The target is a CENP-V/GFA domain-containing protein from Xylariomycetidae: MAKGSCLCQGVEITTSIEPKATVACSCTSCQACSAAPFTINLVYPKDTLEITKGKEHVKIFKERADSGNDVFRHFCDTCGNAIYTQTVDGTFFVKAPVMKGLHNDPVMHIFTRNLPAWAEDVKTGDRKKDGASS

The starting design is a 78-residue minibinder: SRVLTYTAKNLAEVAEILRDEGISDEDIDEIIRELSKMSEDDFPLVVSVTDRDGNEVTVIVFNDGETIAILLIIDPPN

The predicted pose of the binder on its target:
Amino acid sequence: MAKGSCLCQGVEITTSIEPKATVACSCTSCQACSAAPFTINLVYPKDTLEITKGKEHVKIFKERADSGNDVFRHFCDTCGNAIYTQTVDGTFFVKAPVMKGLHNDPVMHIFTRNLPAWAEDVKTGDRKKDGASS
Amino acid sequence: SRVLTYTAKNLAEVAEILRDEGISDEDIDEIIRELSKMSEDDFPLVVSVTDRDGNEVTVIVFNDGETIAILLIIDPPN
Repeated sequence: MAKGSCLCQGVEITTSIEPKATVACSCTSCQACSAAPFTINLVYPKDTLEITKGKEHVKIFKERADSGNDVFRHFCDTCGNAIYTQTVDGTFFVKAPVMKGLHNDPVMHIFTRNLPAWAEDVKTGDRKKDGASS
Repeated sequence: SRVLTYTAKNLAEVAEILRDEGISDEDIDEIIRELSKMSEDDFPLVVSVTDRDGNEVTVIVFNDGETIAILLIIDPPN
């Protein structure tokens, strides 16, 4: 049993499985929602995750697509923390810090055309250490 | 689970990749139909299918502007 929570801890989510993949995303909506050059998302199949505390504080922003491929961004109405985005098929894209999941390596970084040059080294794990004295 | 990544240059290549991974022609036709509706700025298409071996396969497909990227998450039935 694994649990995640929003910043104020008023919303909890629970799952019995490990995330199936970790995906980094630099689409402009992800950048806006995170105030960062990319999000880190833990992928969970439909029906494998549920809101177990504070469901009444979870609000949904439906982001429409002309193709009909809408997404449903779930967030806490108390602290504003993004929790997960759900696709029309029911798959969860959980924001990795909610599950303390930043240690999971992404298998793919999508929408890298929006990734600023200064952030490119972070995504690859091929990072130069800061300073030679380390 | 097993995680596979591919790139494809067109929808015919997407279909070939999915067929090689054991996805049914019916499911492939539906995936290709949905992909044909998408613009390059749309969110990834995400669908769940069962392959010929009974694995649950989460198919994630998006256009990064020059190629089509495919992520397959293959979850065994056991």

The site lies across several target strands and their neighboring loops. The binder's own strands cover a largely nonpolar patch that includes target Phe93, Val107, Met108 and Ile110. The binder loop from Glu40 to Pro44 meets target Ser67, Asn69 and Arg113, while binder Asp75 forms a salt bridge with target Lys20.

All structures and binding outcomes here are computed, not measured. Each step applies substitutions to the best design so far, called the reference, and is compared with it.

## Step 1: Positions 1, 37 and 71

After Ser1Lys/Lys37Pro/Leu71Lys, the binder is predicted to lose much of its affinity. No reliable complex emerges, so only the old contacts offer clues. Binder Leu71 lies near target Val23, Val107 and Met108, an awkward setting for a charge. Proline may also disturb the second helix, where Lys37 rests against target Ser67. The starting design remains the reference.

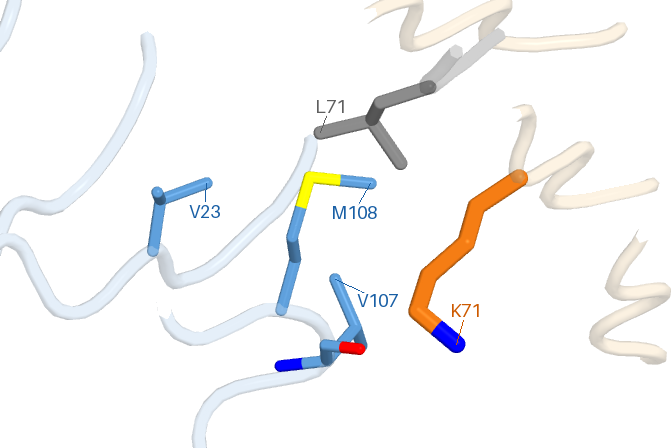
Leu71Lys beside target Val23, Val107 and Met108, with the old side chain gray, the new one orange and target residues blue. These views use one predicted model apiece and draw its polar contacts as dashes; the text goes by what most predictions agree on, which may be fewer bonds.

## Step 2: Positions 3, 5, 43 and 62

For Val3Glu/Thr5Glu/Phe43Met/Phe62Ile, the modelled result is weaker binding. The glutamates trade nonpolar contacts with target Val107 and Met108 for salt bridges, both reaching Arg127 and Glu5 also reaching Lys129. Binder Met43 moves to target Thr87 and Phe93, while Ile62 stays on Met108 and Ile110. The binder settles differently, and the new charge pairs apparently fail to repay what is lost. None of these substitutions is kept.

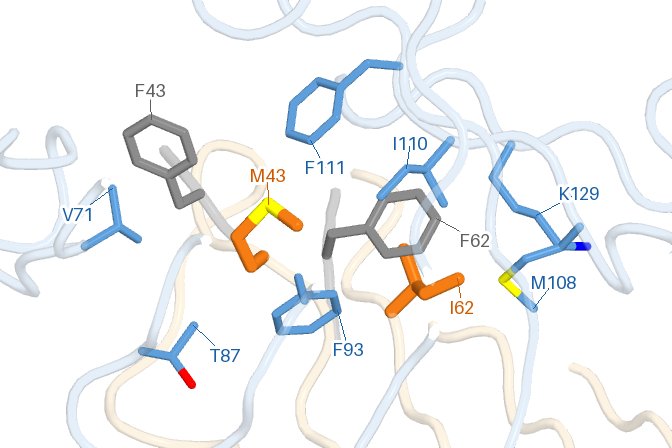
Phe43Met and Phe62Ile, with target Val71, Thr87, Phe93, Met108 and Ile110.

## Step 3: Strand position 46

The predicted verdict on Val46Arg is a severely impaired binder. Valine fits against target Thr87, Asp89 and Phe93. Arginine might seem a natural partner for that aspartate, but the variant cannot be placed with confidence. Its long, charged side chain is probably too much for the space, and valine stays.

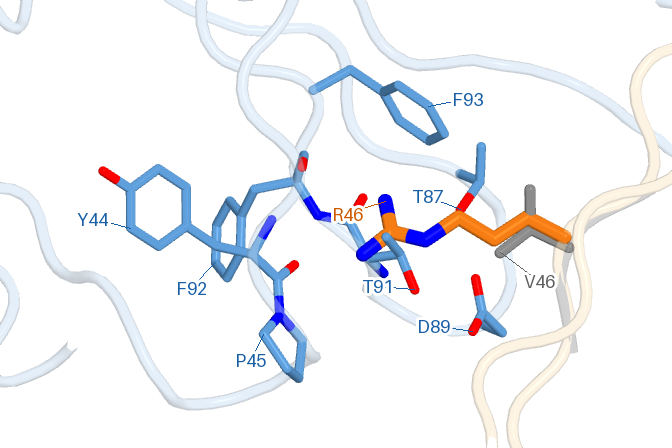
Val46Arg laid onto the reference pose, near target Thr87, Asp89, Thr91 and Phe93.

## Step 4: Strand position 75

With Asp75Glu, computed affinity is essentially unchanged. The longer side chain preserves the salt bridge to target Lys20 and also lies against that lysine. Either acid seems to serve, and the reference keeps aspartate.

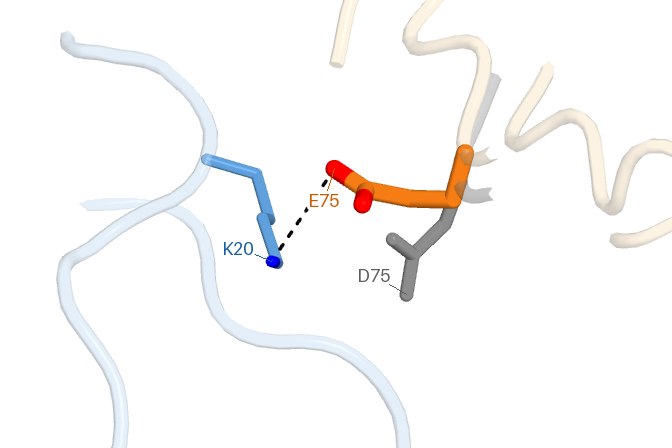
Asp75Glu beside target Lys20.

## Step 5: Positions 42, 47 and 62

The Asp42Gln/Val47Tyr/Phe62Arg variant is expected to bind less well. Binder residue 42 exchanges a hydrogen bond to target Ser67 for contact with Ala65, and Tyr47 only grazes target Asp89. Binder Arg62 touches target Ile110 and Phe111 but leaves Met108, while Asp64 loses its backbone hydrogen bond to target Arg113. A charge in place of a ring on this nonpolar patch is one plausible cost. The set is dropped.

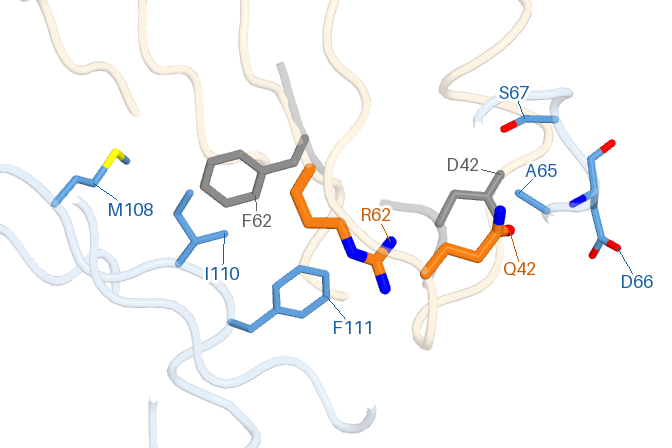
Asp42Gln and Phe62Arg, with target Ala65, Ser67, Met108, Ile110 and Phe111.

## Step 6: Loop position 44

After Pro44Lys, the binder shows a predicted loss of affinity. Proline's backbone accepts a hydrogen bond from target Asn69, whereas lysine hardly reaches that residue. Next door, binder Phe43 loses touch with target Ser29 and Glu63. The rigid proline may hold this loop in a useful shape, and it is retained.

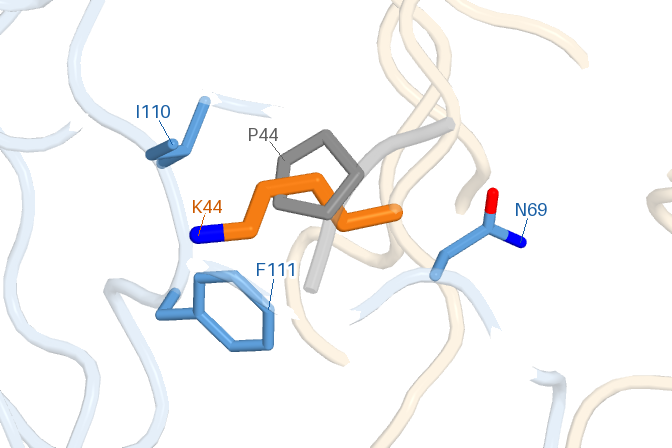
Pro44Lys near target Asn69, Ile110 and Phe111.

## Step 7: Strand position 48

For Ser48His, modelled binding is on a par with the reference. Serine has no lasting target contact, while histidine leans on target Asp89 and hydrogen-bonds to it. Binder Lys37 and Phe43 meanwhile lose contact with target Ser67 and Ser29, respectively. An extra hydrogen bond need not bring a net gain, and this one is not carried forward.

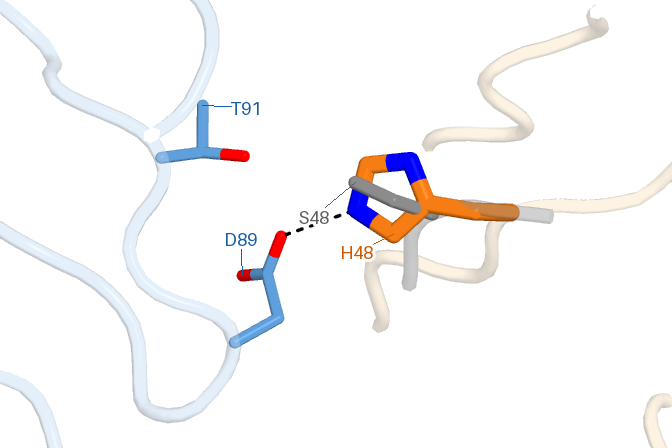
Ser48His beside target Asp89 and Thr91.

## Step 8: Positions 43, 45, 58 and 60

The computed verdict on Phe43Leu/Leu45Phe/Thr58Ala/Ile60Thr is a weaker binder. Leu43 still meets target Glu63 and Val71 but lacks the backbone hydrogen bond to Asn69, although binder Phe45 now rests against that asparagine. Position 58 makes no consistent contact in either form. The smaller, more polar Thr60 only brushes target Phe93, which isoleucine covered, and this may contribute to the loss. The reference stands.

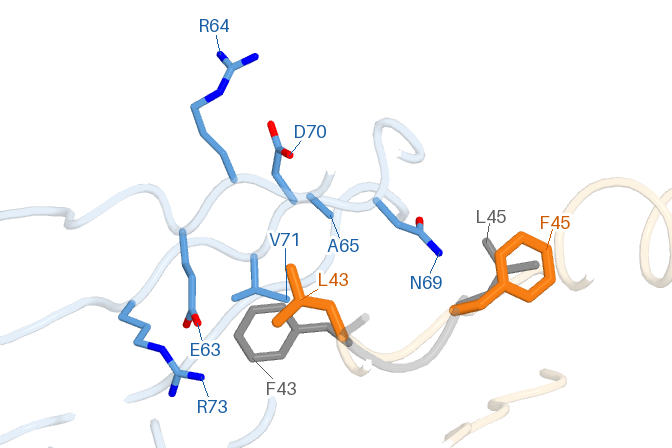
Phe43Leu and Leu45Phe, with target Glu63, Ala65, Asn69 and Val71.

## Step 9: Positions 42, 43 and 62

As a result of Asp42Gln/Phe43Leu/Phe62Arg, predicted affinity falls sharply, and no dependable binding mode is found. Each substitution has appeared in an earlier losing set. Together they remove the side chain that hydrogen-bonds to target Ser67 and the rings facing target Val71 and Met108. Weakening the loop and the strand at once may be too much, and the variant is discarded.

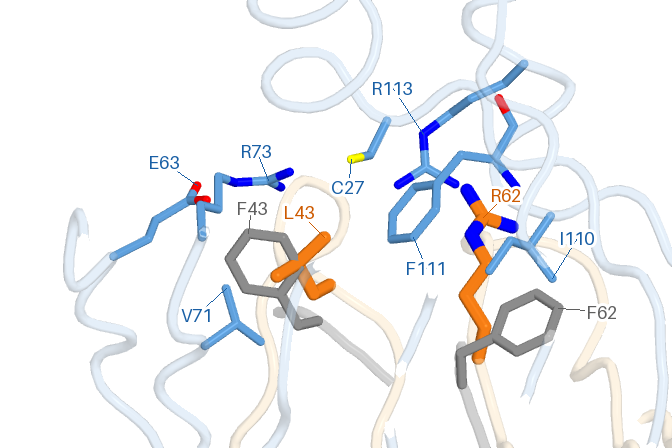
Phe43Leu and Phe62Arg, with target Glu63, Val71, Ile110 and Phe111.

## Step 10: Positions 1, 60, 64 and 73

The Ser1His/Ile60Glu/Asp64Leu/Ile73Arg variant is predicted to bind far worse. There is no trustworthy complex to inspect, but the old contacts suggest several problems. Binder Glu60 would put a charge against target Phe93, Arg73 would face the like charge of target Lys20, and Leu64 removes an acid near target Arg113. Their shares cannot be separated, and none is kept.

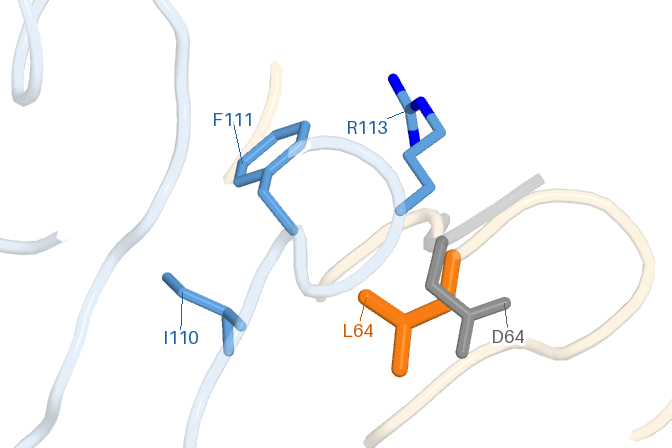
Asp64Leu laid onto the reference pose, near target Ile110, Phe111 and Arg113.

## Step 11: Strand position 71

After Leu71Gln, the binder shows a large predicted drop in affinity, with no convincing placement on the target. Leucine only lightly touches target Val23, Val107 and Met108, so its contacts alone do not explain the size of the effect. A polar amide may be poorly tolerated in these greasy surroundings, or may unsettle the binder's own fold. Leucine stays.

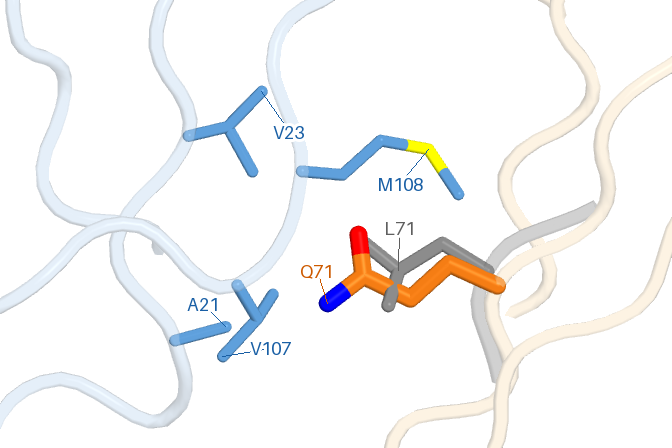
Leu71Gln laid onto the reference pose, near target Ala21, Val23, Val107 and Met108.

## Step 12: Positions 40, 46 and 60

For Glu40Ser/Val46Lys/Ile60Val, the modelled result is much weaker binding, without a well-defined complex. Lys46 puts a long, positive side chain near target Thr87 and Phe93, echoing the arginine of step 3. Binder Val60 also offers less surface to Phe93, and Ser40 removes an acid beside target Arg113. The lysine is a likely suspect but is not tested alone. The reference is unchanged.

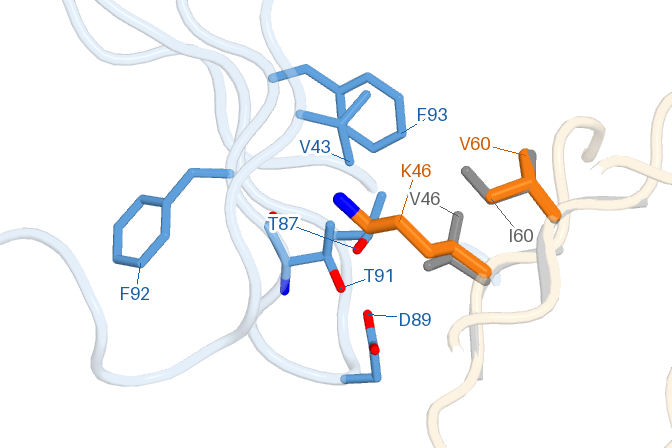
Val46Lys and Ile60Val laid onto the reference pose, near target Thr87, Asp89 and Phe93.

## Step 13: Position 71 again

The predicted verdict on Leu71Phe is an impaired binder. The ring makes fuller contact than leucine, meeting target Val23, Phe93 and Met108. However, binder Asp42 and Phe43 lose their hydrogen bonds to target Ser67 and Asn69. Extra bulk here may come at the expense of the loop's fit, so size seems to matter as well as polarity. Leucine is retained.

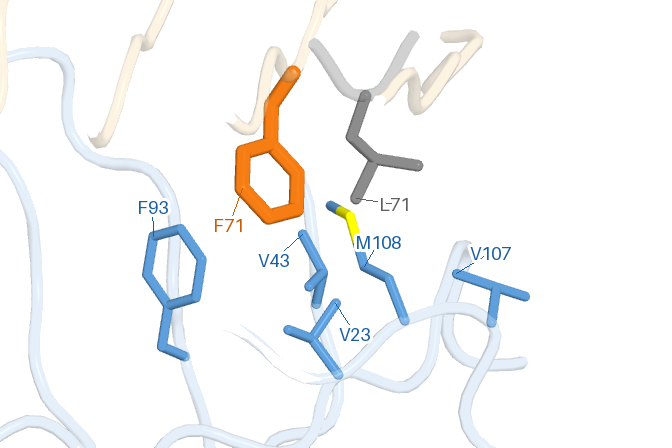
Leu71Phe among target Val23, Phe93, Val107 and Met108.

## Step 14: Positions 43, 44 and 62

With Phe43Tyr/Pro44Leu/Phe62Tyr, computed affinity declines. The binder sits differently, with Tyr43 against target Ser67 and Leu44 forming backbone hydrogen bonds to target Ser67 and Asn69. Binder Tyr62 leaves target Met108, touching Ile110, Phe111 and Lys128. Binder Val3 also parts from target Val107, and Asp42 loses its bond to Ser67. The rearrangement apparently costs more than it returns, and it is not adopted.

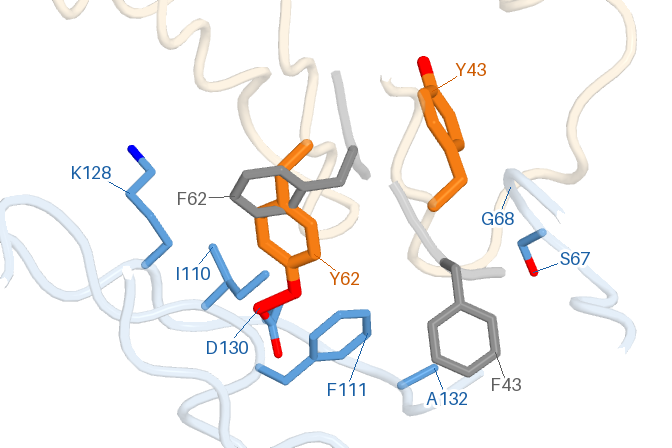
Phe62Tyr and Phe43Tyr, with target Ser67, Ile110, Phe111 and Lys128.

## Step 15: Loop position 43

The Phe43His variant is predicted to bind better. Like phenylalanine, histidine lies against target Glu63 and Val71, but it also contacts Asp70 and hydrogen-bonds to the backbone of Asn69. Binder Asp41 takes over the bond to target Ser67 from Asp42. A compact ring with polar nitrogens seems well suited to this partly acidic surface. This variant becomes the reference.

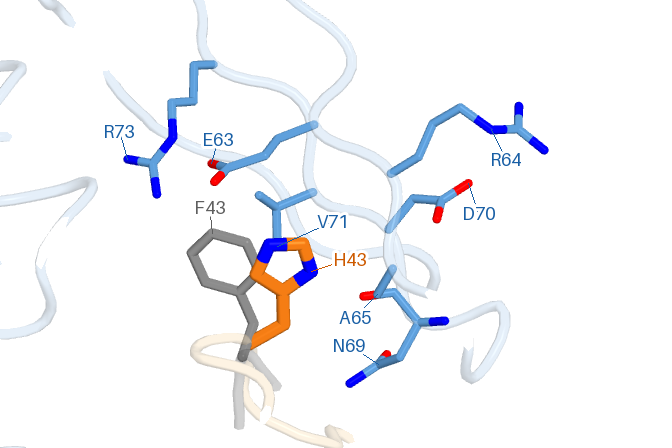
Phe43His beside target Glu63, Asn69, Asp70 and Val71.

## Step 16: Positions 41, 42, 45 and 62

After Asp41Glu/Asp42Phe/Leu45Arg/Phe62Leu, the binder shows a modelled loss of affinity and changes its seating. Glu41 gives up the hydrogen bond to target Ser67 and approaches Glu63, a like charge. Binder Phe42 reaches target Cys25, Cys27, Cys30 and Phe93, and Arg45 rests on target Asn69. Binder Leu62 keeps target Ile110 but loses Met108 and Phe111. Repulsion and reduced coverage may both contribute, and the Phe43His design remains the reference.

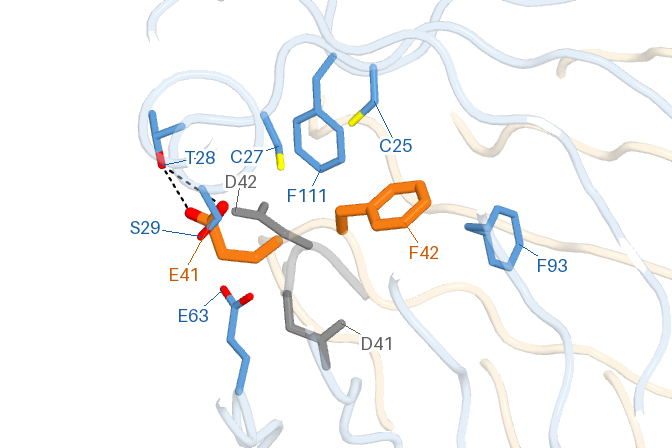
Asp42Phe and Asp41Glu, with target Cys25, Cys27, Glu63 and Phe93.

## Step 17: Positions 58, 62 and 69

For Thr58Leu/Phe62Trp/Ala69Ser, the predicted result is stronger binding. Trp62 keeps target Ile110 and Phe111 and reaches Val23 in place of Met108, which binder Ser69 still touches as alanine did. Binder Leu58 comes within light contact of target Val43, Asp89 and Thr91. The broad indole ring plausibly suits this nonpolar surface, though its contribution is not isolated. All three substitutions enter the reference.

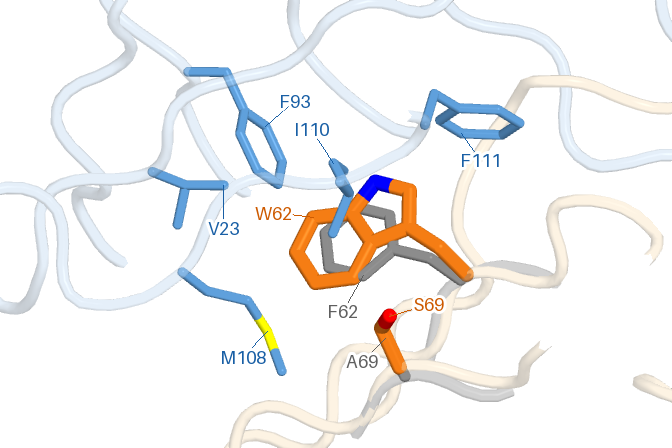
Phe62Trp and Ala69Ser, with target Val23, Met108, Ile110 and Phe111.

## Step 18: Positions 5, 34, 46 and 64

The computed verdict on Thr5Pro/Glu34Arg/Val46Thr/Asp64Glu is an improved binder. Thr46, similar in shape to valine, keeps contact with target Phe93 while hydrogen-bonding to Thr87 and Thr91. Binder position 34, previously without a stable partner, now forms a salt bridge with target Asp89 and a hydrogen bond to Asn69. Binder Glu64 leaves target Arg113, lying against Ile110 and bonding to the backbone of Phe111. Pro5 preserves contact with target Val107 and Met108, and binder Leu71 now sits more firmly against both. The new polar pairings may explain the gain, but the credit belongs to the set, which is carried forward.

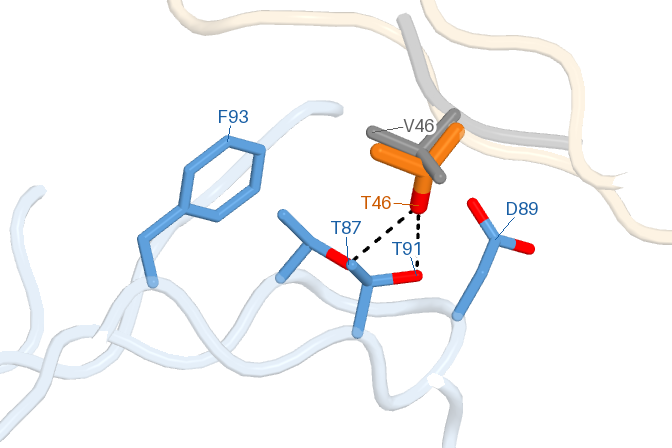
Val46Thr beside target Thr87, Asp89, Thr91 and Phe93.

## What this target favors

The best design overall combines the substitutions of steps 15, 17 and 18: SRVLPYTAKNLAEVAEILRDEGISDEDIDEIIRRLSKMSEDDHPLTVSVTDRDGNEVLVIVWNEGETISILLIIDPPN

Its interface is modelled with confidence, and it is predicted to bind far better than the starting design.

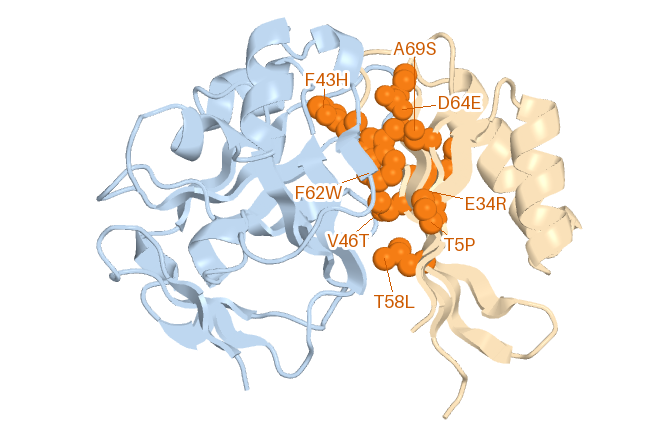
The whole final complex, with the target pale blue, the binder pale orange and side chains that differ from the start as orange spheres.

The predictions favor nonpolar cover for the target's hydrophobic patch: binder Ile60 on Phe93, Leu71 on Val107 and Met108, and a broad ring such as Trp62 across Val23, Ile110 and Phe111. Leucine outperforms both glutamine and phenylalanine at position 71. The evidence for positions 60 and 62 comes only from combined substitutions.

Around that patch, they favor polar groups that fit the available space. Histidine at binder position 43 is the only gain traced to a single substitution, and proline is preferred beside it at 44. Position 46 suits a small, branched side chain, with threonine able to bond to target Thr87 and Thr91. In the best design, binder Arg34 pairs with target Asp89, and Glu40 with target Arg113. Either acid at binder position 75 can pair with target Lys20.

The predictions argue against long, positive side chains at binder position 46, polar or bulky ones at 71, and charges facing the nonpolar patch. They also favor judging a new contact by the whole interface, since it often displaces an existing one.